Mutating a minibinder against a Nocardia hydrolase

The target was a putative hydrolase from Nocardia farcinica, possibly a single domain of it, and the binder was an 83-residue miniprotein.

Target sequence: MARRLGDARFGAEFLSTSLPLPAAVMPMSPWYDMALTGATLDTLAHLDAVVQRPLLARMRAAYLGDHSPTTPLANPLHADLDGFPPTLIYTGAEETLVSDTERFAERARAAGVDIHYEIAPGMQHSFAFLAGRAPEADDAVAHMAAWLRRHLGLAPAGA

Starting binder: MTFFELYARYGKEALREYNERLVEEGDDEEIREYEFDVAQGRMIVVRPSDDPDAPRSISVSSPSALELLKKMLPKEEVERLLR

Modelled complex:
């Protein structure tokens, strides 16, 4: 169940659990706004090969059932972000979900969250999987690895 | 077949056609499994430690997040840190 509702929404359910808050989180190509109100769903539709309104609407219907698409557990844009952990987000510049990242980051910054995001030029949804085949994915993975090592207290790679 | 495997093997035009057919003809179970591969699986979480001298650990939201983690850290570190 958590895999179907909470994990897909990544922010709000983690904040509402009794578990300790994460020390840091790294979402990649997040889909936060299940209400589908982001402008880039329209303005970047011609660039995104994968993530389009019809697919997202179908996924929402299958995933939410009767739950509201604006409930904080399903939509982190409506969650209380006070105390949200340090966050790094990567999103491709040719994703319809760019607006989800930008809007979440703006809300997170307004709440005092340590947040950074990258919009990777020329890249599609979940492009980090292309590491080993695309230089932009290699660069993103290297940055994400270094960020993780800092938050884990590990030495830099290659030491 | 995962989202990554579909994309890598067939390219983005074939994947677009697959998505359009899935939207039109897929049942809810098919959609939920595809949603898990497409929309999920992209969060890596650093867990706090109760003991400031003990190392932090990592959790991942899905099998595909684990695949990404394995691209970021050496195998022995993943094995040691993953919870």
């Amino acid at each position: 169940m958590a895999r179907r509702l909470g994990d897909a929404r990544f922010g709000a359910e983690f904040l509402s659990t009794s578990l300790p808050l994460p020390a840091a989180v790294m979402p990649m190509s997040p889909w936060y706004d299940m209400a589908l109100t982001g402008a880039t769903l329209d303005t970047l539709a011609h660039l995104d090969a994968v993530v389009q309104r019809p697919l997202l609407a179908r996924m929402r219907a299958a995933y939410l059932g009767d739950h509201s698409p604006t409930t904080p557990l399903a939509n982190p844009l409506h969650a209380d972000l006070d105390g949200f952990p340090p966050t790094l987000i990567y999103t491709g510049a040719e994703e319809t979900l760019v607006s989800d990242t930008e809007r979440f980051a703006e809300r997170a910054r307004a709440a005092g969250v340590d947040i950074h995001y990258e919009i990777a030029p020329g890249m599609q949804h979940s492009f980090a999987f292309l590491a080993g085949r695309a230089p932009e994915a290699d660069d993103a993975v290297a940055h994400m690895a270094a960020w993780l090592r800092r938050h884990l207290g590990l030495a830099p790679a290659g030491a | 077949m995962t989202f990554f495997e579909l994309y890598a093997r067939y390219g983005k035009e074939a994947l677009r056609e697959y998505n359009e057919r899935l939207v039109e003809e897929g049942d809810d179970e098919e959609i939920r499994e595809y949603e898990f591969d497409v929309a999920q699986g992209r969060m890596i979480v650093v867990r706090p430690s109760d003991d400031p001298d003990a190392p932090r650990s990592i959790s991942v939201s899905s099998p595909s997040a684990l695949e990404l983690l394995k691209k970021m850290l050496p195998k022995e570190e993943v094995e040691r840190l993953l919870r």

The site centered on a target strand, Ala23 to Pro27, which paired with the binder's first strand. Around it lay hydrophobic residues such as Val50, Phe129, Met144 and Leu152, and charged ones such as Arg58 and Arg149. All structures and binding effects here were computed predictions, not measurements.

Each variant was built on the current lead, initially the starting binder. Mutated residues belong to the binder, and the partners they touch belong to the target.

1. L15S changed a helix 2 leucine that rested on Val50, and L69M changed one that grazed Leu148. The variant was predicted to associate less readily than the current lead and was dropped. Ser15 only brushed Ala49 and Val50, and Met69 had no steady partner. These small contact changes did not reveal which mutation mattered.

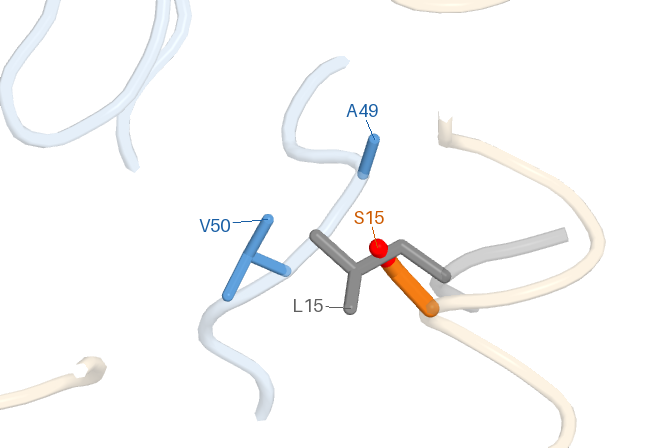
L15S near Ala49 and Val50, with the old side chain gray, the new one orange and target residues blue. Here and below, any dashes link polar atoms that lie close in one sampled model; the discussion ignores those that don't recur across predictions.

2. L15E revisited the leucine on Val50, while V46A shortened a strand valine lying against Ala23, Ala24, His151 and Leu152. Binding was expected to persist unchanged, so the lead stayed. Glu15 hardly reached Val50, suggesting that this contact was dispensable. Ala46 lost its packing but kept its backbone hydrogen bonds to Ala23 and Ala24, which probably held the strand.

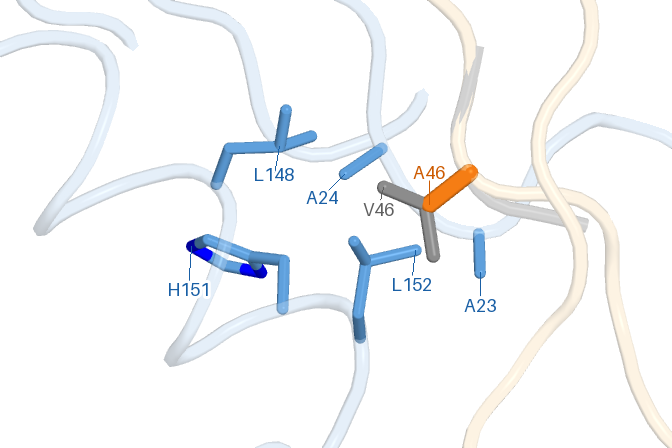
V46A beside Ala23, Ala24, His151 and Leu152.

3. D28V removed a salt bridge to Arg58, and I44L altered a strand residue touching Met26, Met28 and Leu148. The variant matched the lead in predicted binding and was not kept. Val28 merely grazed Ala62, and Leu44 retained only Met26, backbone hydrogen bond included. Again, strand pairing seemed to matter more than the exact side chain.

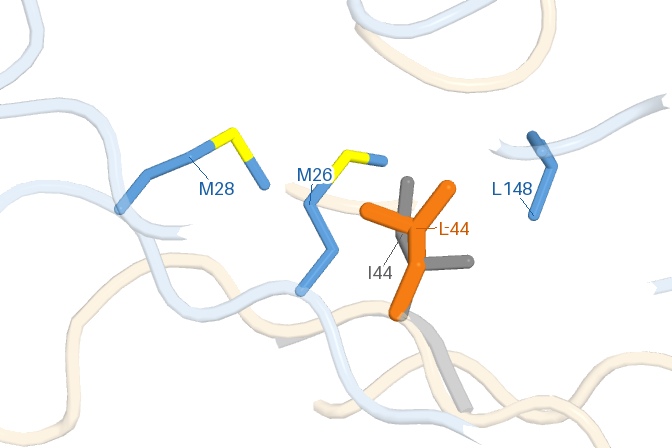
I44L among Met26, Met28 and Leu148.

4. R32A replaced an arginine that lay on Ala62 near the like-charged Arg4, and R80K replaced one at the edge of Leu154. The computed verdict was steady binding, and the lead stood. Neither new residue held a contact, so any relief from repulsion may have offset the lost packing.

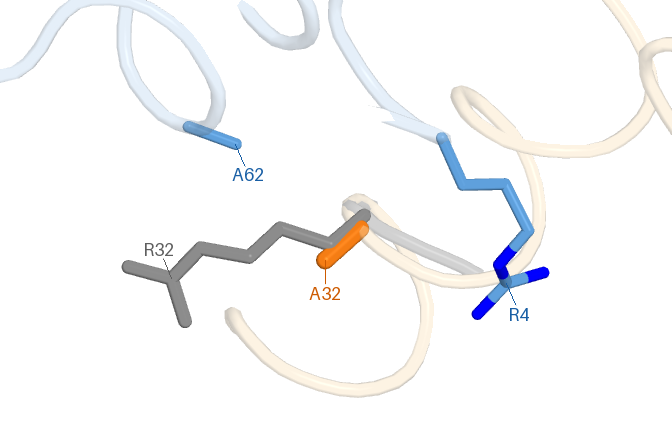
R32A near Arg4 and Ala62.

5. K12R changed a lysine against Ala49, and F36W enlarged a ring against Arg3. The variant was predicted to associate as readily as the lead, which remained. Arg12 added Gln124, but Trp36 found no stable partner and binder Tyr7 and Ser64 lost contacts. Gains and losses may have cancelled.

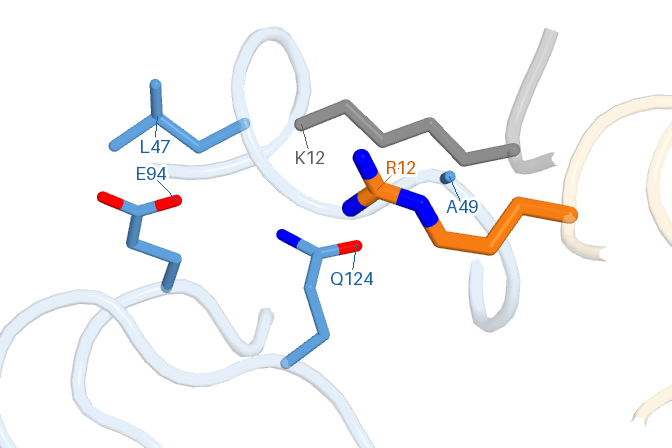
K12R with Leu47, Ala49, Glu94 and Gln124.

6. R42K changed a loop arginine that hydrogen-bonded to the Met28 backbone and touched Ser126, while K71D reversed a charge skimming Phe129, Ala131 and their neighbors. Modeled binding held level, leaving the lead in place. Lys42 kept the backbone pairing with Met28 and reached Phe129, while Asp71 stayed peripheral. The arginine's additional hydrogen bond appeared unnecessary.

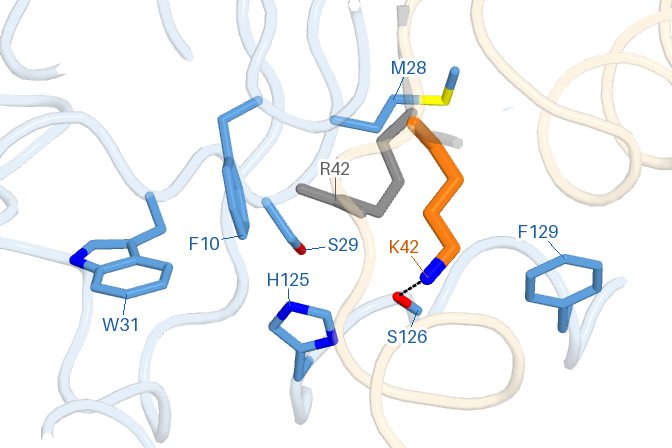
R42K near Met28, Ser126 and Phe129.

7. R56E replaced a loop arginine that lay on Ala23 and hydrogen-bonded to the His151 backbone, and K71H changed the peripheral lysine. The variant underperformed the lead in predicted binding and was set aside. His71 settled on Ala131, but Glu56 scarcely touched the target. Glutamate cannot donate a hydrogen bond to a backbone carbonyl, making position 56 the likelier cause.

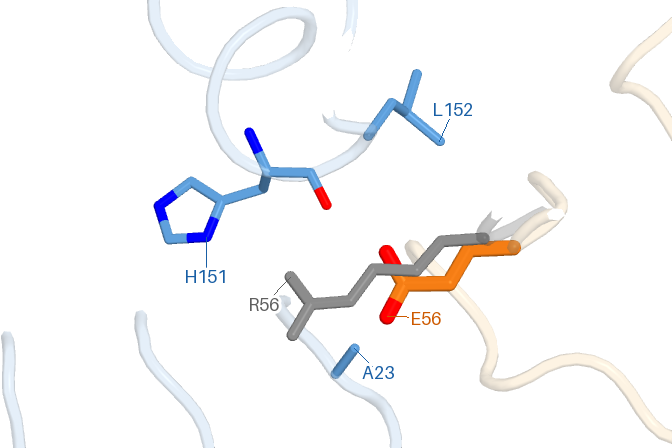
R56E beside Ala23, His151 and Leu152.

8. V23Y enlarged a helix 2 valine touching Pro54 and Leu55, and R42L replaced the arginine at Met28 and Ser126. The computed verdict was improved binding, and this variant became the current lead. Tyr23 hydrogen-bonded to Arg58, which also gained a salt bridge from binder Glu35. Leu42 kept the backbone pairing and nestled against Met28 and Phe129. Leucine plausibly suited those nonpolar neighbors, although neither mutation was tested alone.

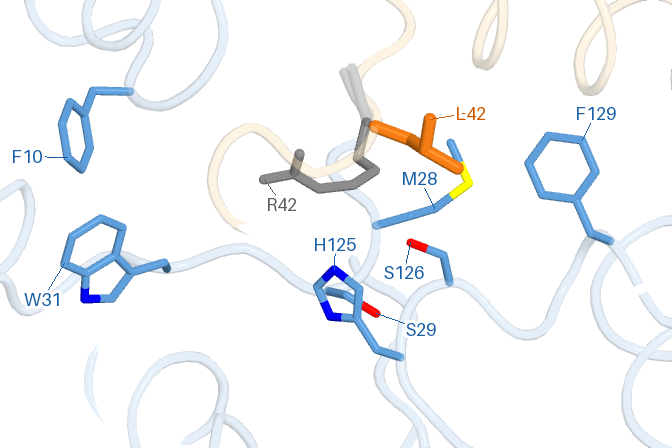
R42L near Met28, Ser126 and Phe129.

9. I44M changed the isoleucine on Met26, Met28 and Leu148, and R56W replaced the arginine bonded to His151. The variant was predicted to associate far less readily than the new lead and was discarded. Met44 kept only Met26, and Trp56 shifted to Leu152. Since I44L had shed the same contacts without apparent cost, suspicion again fell on losing Arg56.

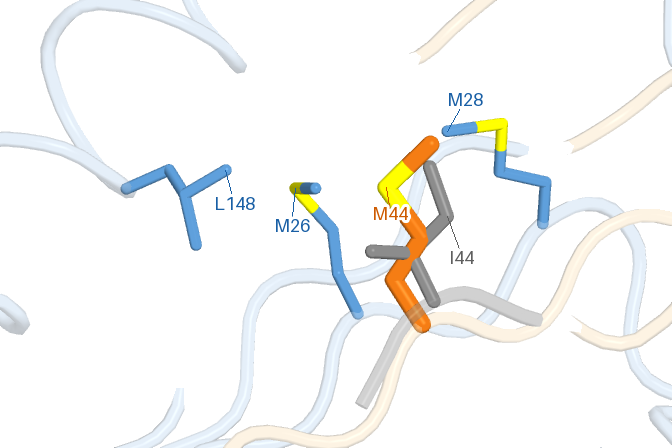
I44M among Met26, Met28 and Leu148.

10. F4L shrank a helix 1 ring lying on Ser126 and Phe129, and D50E lengthened a loop residue with no steady partner. Binding was expected to stay about the same, so neither was retained. Leu4 still covered Phe129 and Glu50 remained free, suggesting that an aliphatic side chain sufficed at position 4.

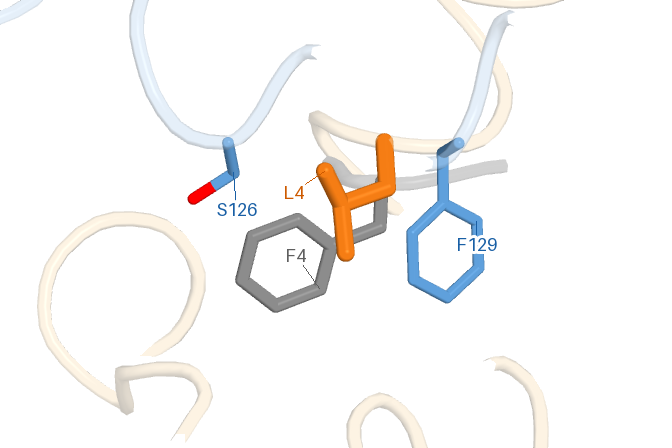
F4L beside Ser126 and Phe129.

11. L68N and M72L changed two helix 4 residues, the first against Met28, Ala128 and Phe129, the second against Met26, Met144 and Ala145. The variant fell far below the lead in predicted binding and was rejected. Asn68 retained only Phe129, and Leu72 traded Met26 for Val141. A polar amide and a shorter side chain probably left this hydrophobic patch poorly covered.

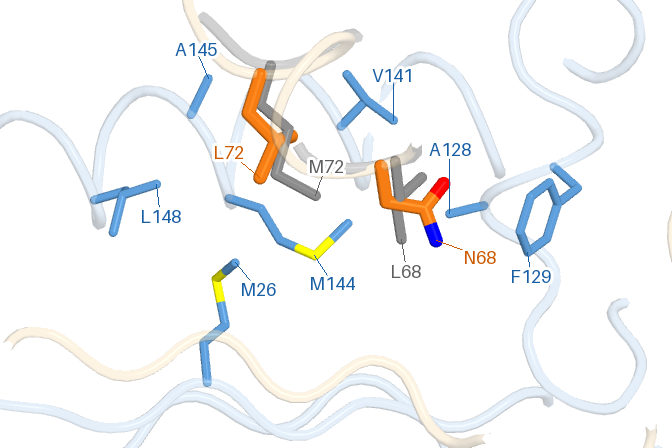
M72L and L68N near Met26, Ala128, Phe129 and Met144.

12. L15I altered the leucine on Val50, and V46I enlarged the strand valine facing His151 and Leu152. The computed verdict was steady, and the lead stayed. Ile15 only skimmed Ala49 and Val50, while Ile46 kept its backbone bonds and reached Leu148. Position 46 thus seemed to accept both smaller and larger nonpolar residues.

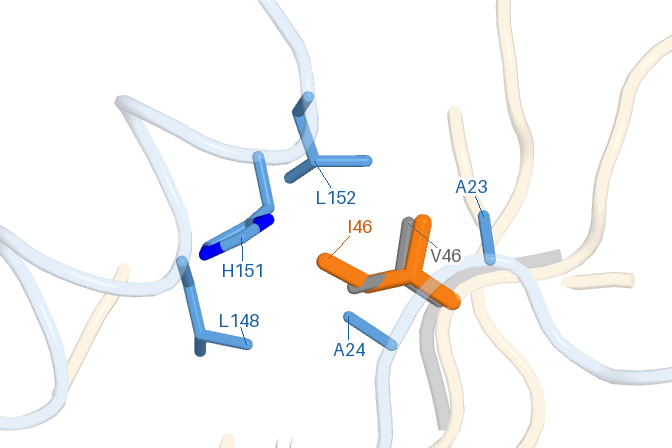
V46I with Ala24, Leu148, His151 and Leu152.

13. F4Y added a hydroxyl to the ring on Ser126 and Phe129, and M43D replaced a strand methionine on Pro27. The variant was predicted to associate as readily as the lead and was not adopted. Tyr4 kept both partners. Asp43 still touched Pro27 and hydrogen-bonded to the Asp7 backbone, perhaps compensating for its charge.

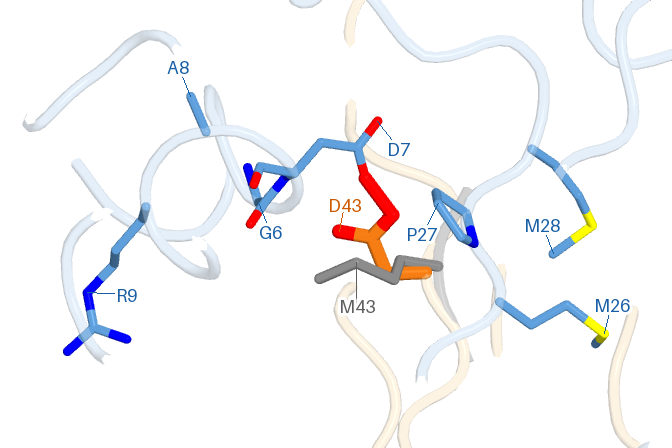
M43D near Asp7 and Pro27.

14. K12S shortened a lysine that now engaged Leu47, Glu94 and Gln124, and L68W enlarged the leucine on Met28, Ala128 and Phe129. Modeled binding was essentially unchanged, as was the lead. Ser12 lost the Glu94 salt bridge, while Trp68 added Met26 and Met144. The patch apparently had room for bulk, though a gain there could have masked a loss at position 12.

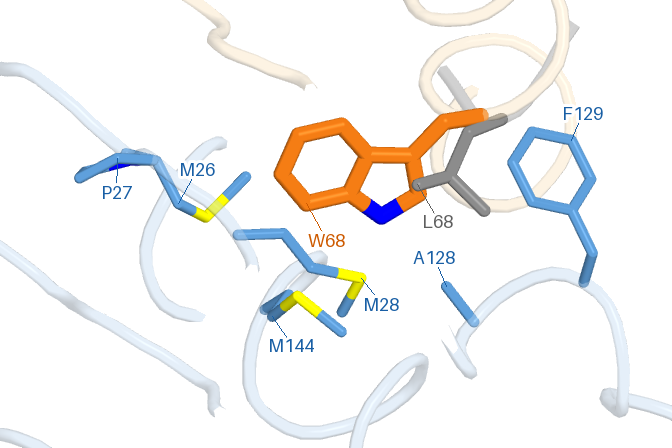
L68W among Met26, Met28, Ala128, Phe129 and Met144.

15. R47S changed a strand arginine grazing Ala23, and L73P changed a loop leucine grazing Arg149 and Leu152. The variant greatly underperformed the lead in predicted binding and was dropped. Both new residues made only glancing contacts, but binder Met72 lost Met26. Proline, which restricts the backbone, may have distorted the end of helix 4.

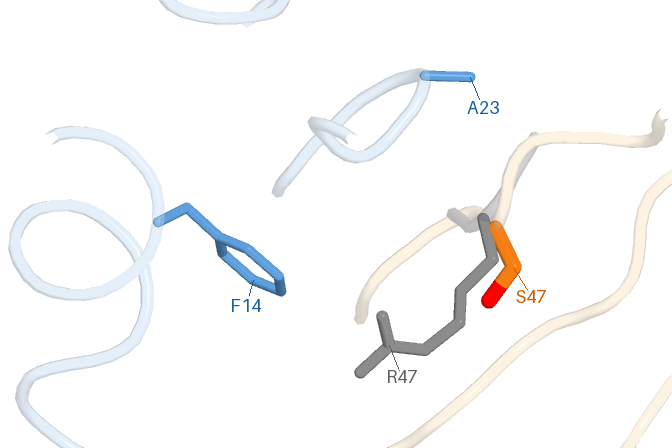
R47S near Phe14 and Ala23.

16. K71S trimmed the lysine skirting Phe129, Ala131 and Val141, and L73G removed the side chain near Arg149 and Leu152. The computed verdict was worsened binding, so the lead held. Ser71 just reached Val141, and Gly73 had no lasting contact. Such slight contacts explained little, but both replacements of Leu73 hinted that it supported the binder's local structure.

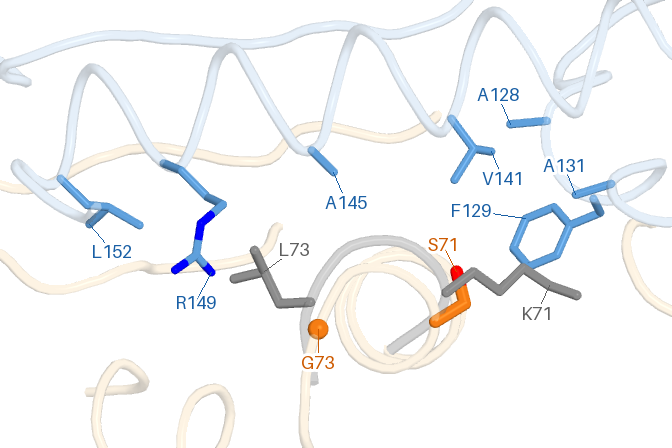
K71S and L73G near Phe129, Val141, Arg149 and Leu152.

17. L42F enlarged the leucine on Met28 and Phe129, and M43G removed the side chain on Pro27. The variant was predicted to associate less readily than the lead and was set aside. Phe42 kept both neighbors but lost the backbone hydrogen bond to Met28, and Gly43 left Pro27. Either the bulky ring or the flexible glycine could have loosened the strand pairing.

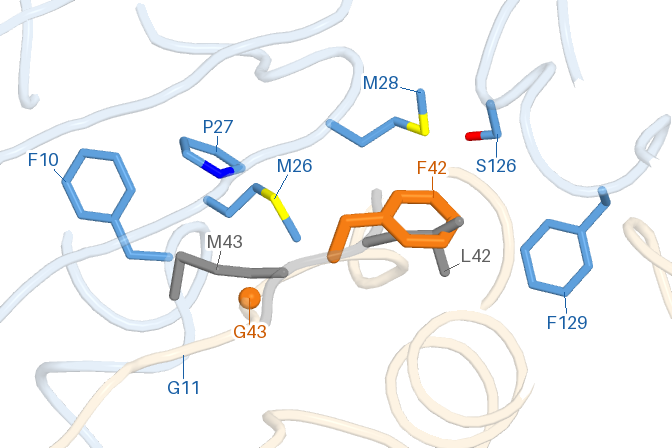
L42F and M43G near Pro27, Met28 and Phe129.

18. F4L again shrank the ring on Ser126 and Phe129, now with F36R, which replaced a helix 3 ring on Met1, Arg4 and Leu5. Binding was expected to strengthen greatly, and this variant became the lead. Leu4 kept both partners, Arg36 had no steady contact, and binder Glu5 and Ala8 reached Phe129 and Leu130. F4L had changed little alongside D50E, which pointed to F36R or the combination. Releasing the target's N-terminus may have let helix 1 seat better, but the contacts did not establish this.

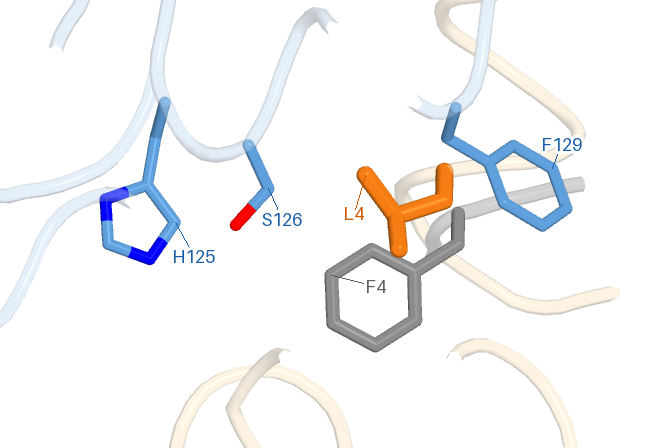
F4L beside His125, Ser126 and Phe129.

Variant 18 was the best overall, carrying F4L, V23Y, F36R and R42L. Its predicted binding far exceeded that of the starting binder, and its interface was modeled with confidence.

Final binder: MTFLELYARYGKEALREYNERLYEEGDDEEIREYERDVAQGLMIVVRPSDDPDAPRSISVSSPSALELLKKMLPKEEVERLLR

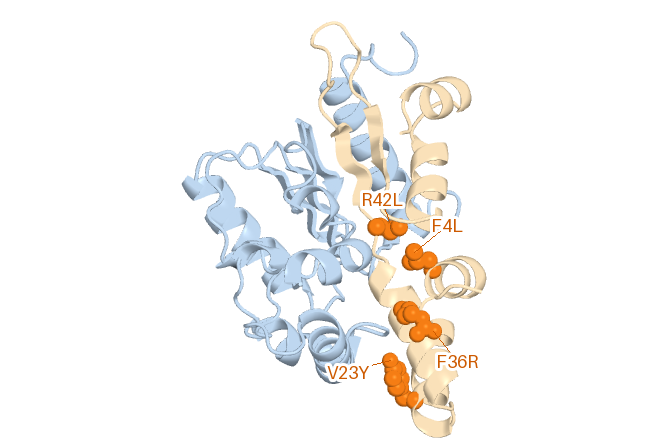
The final complex, with the target pale blue, the binder pale orange and side chains that differ from the start as orange spheres.

The predictions favored a binder whose positions 42, 44 and 46 paired through the backbone with the target's Met28, Met26, Ala24 and Ala23. Leucine suited position 42, while 44 and 46 allowed some nonpolar variation. Sizeable hydrophobic residues at 68 and 72, as in the retained leucine and methionine, covered the patch around target Met26, Met28 and Met144. Binder Arg56 and Leu73 appeared worth keeping. Helix 1 lay against target Phe129 and Leu130, with leucine sufficient at position 4. Binder Arg36 and Tyr23 belonged to the best design, although Arg36 had no steady contact and Tyr23 had lost its hydrogen bond.

Since mutations always came in pairs, the warnings remained inferences. The predictions disfavored glutamate or tryptophan at 56, proline or glycine at 73, asparagine at 68 with leucine at 72, and phenylalanine at 42 with glycine at 43.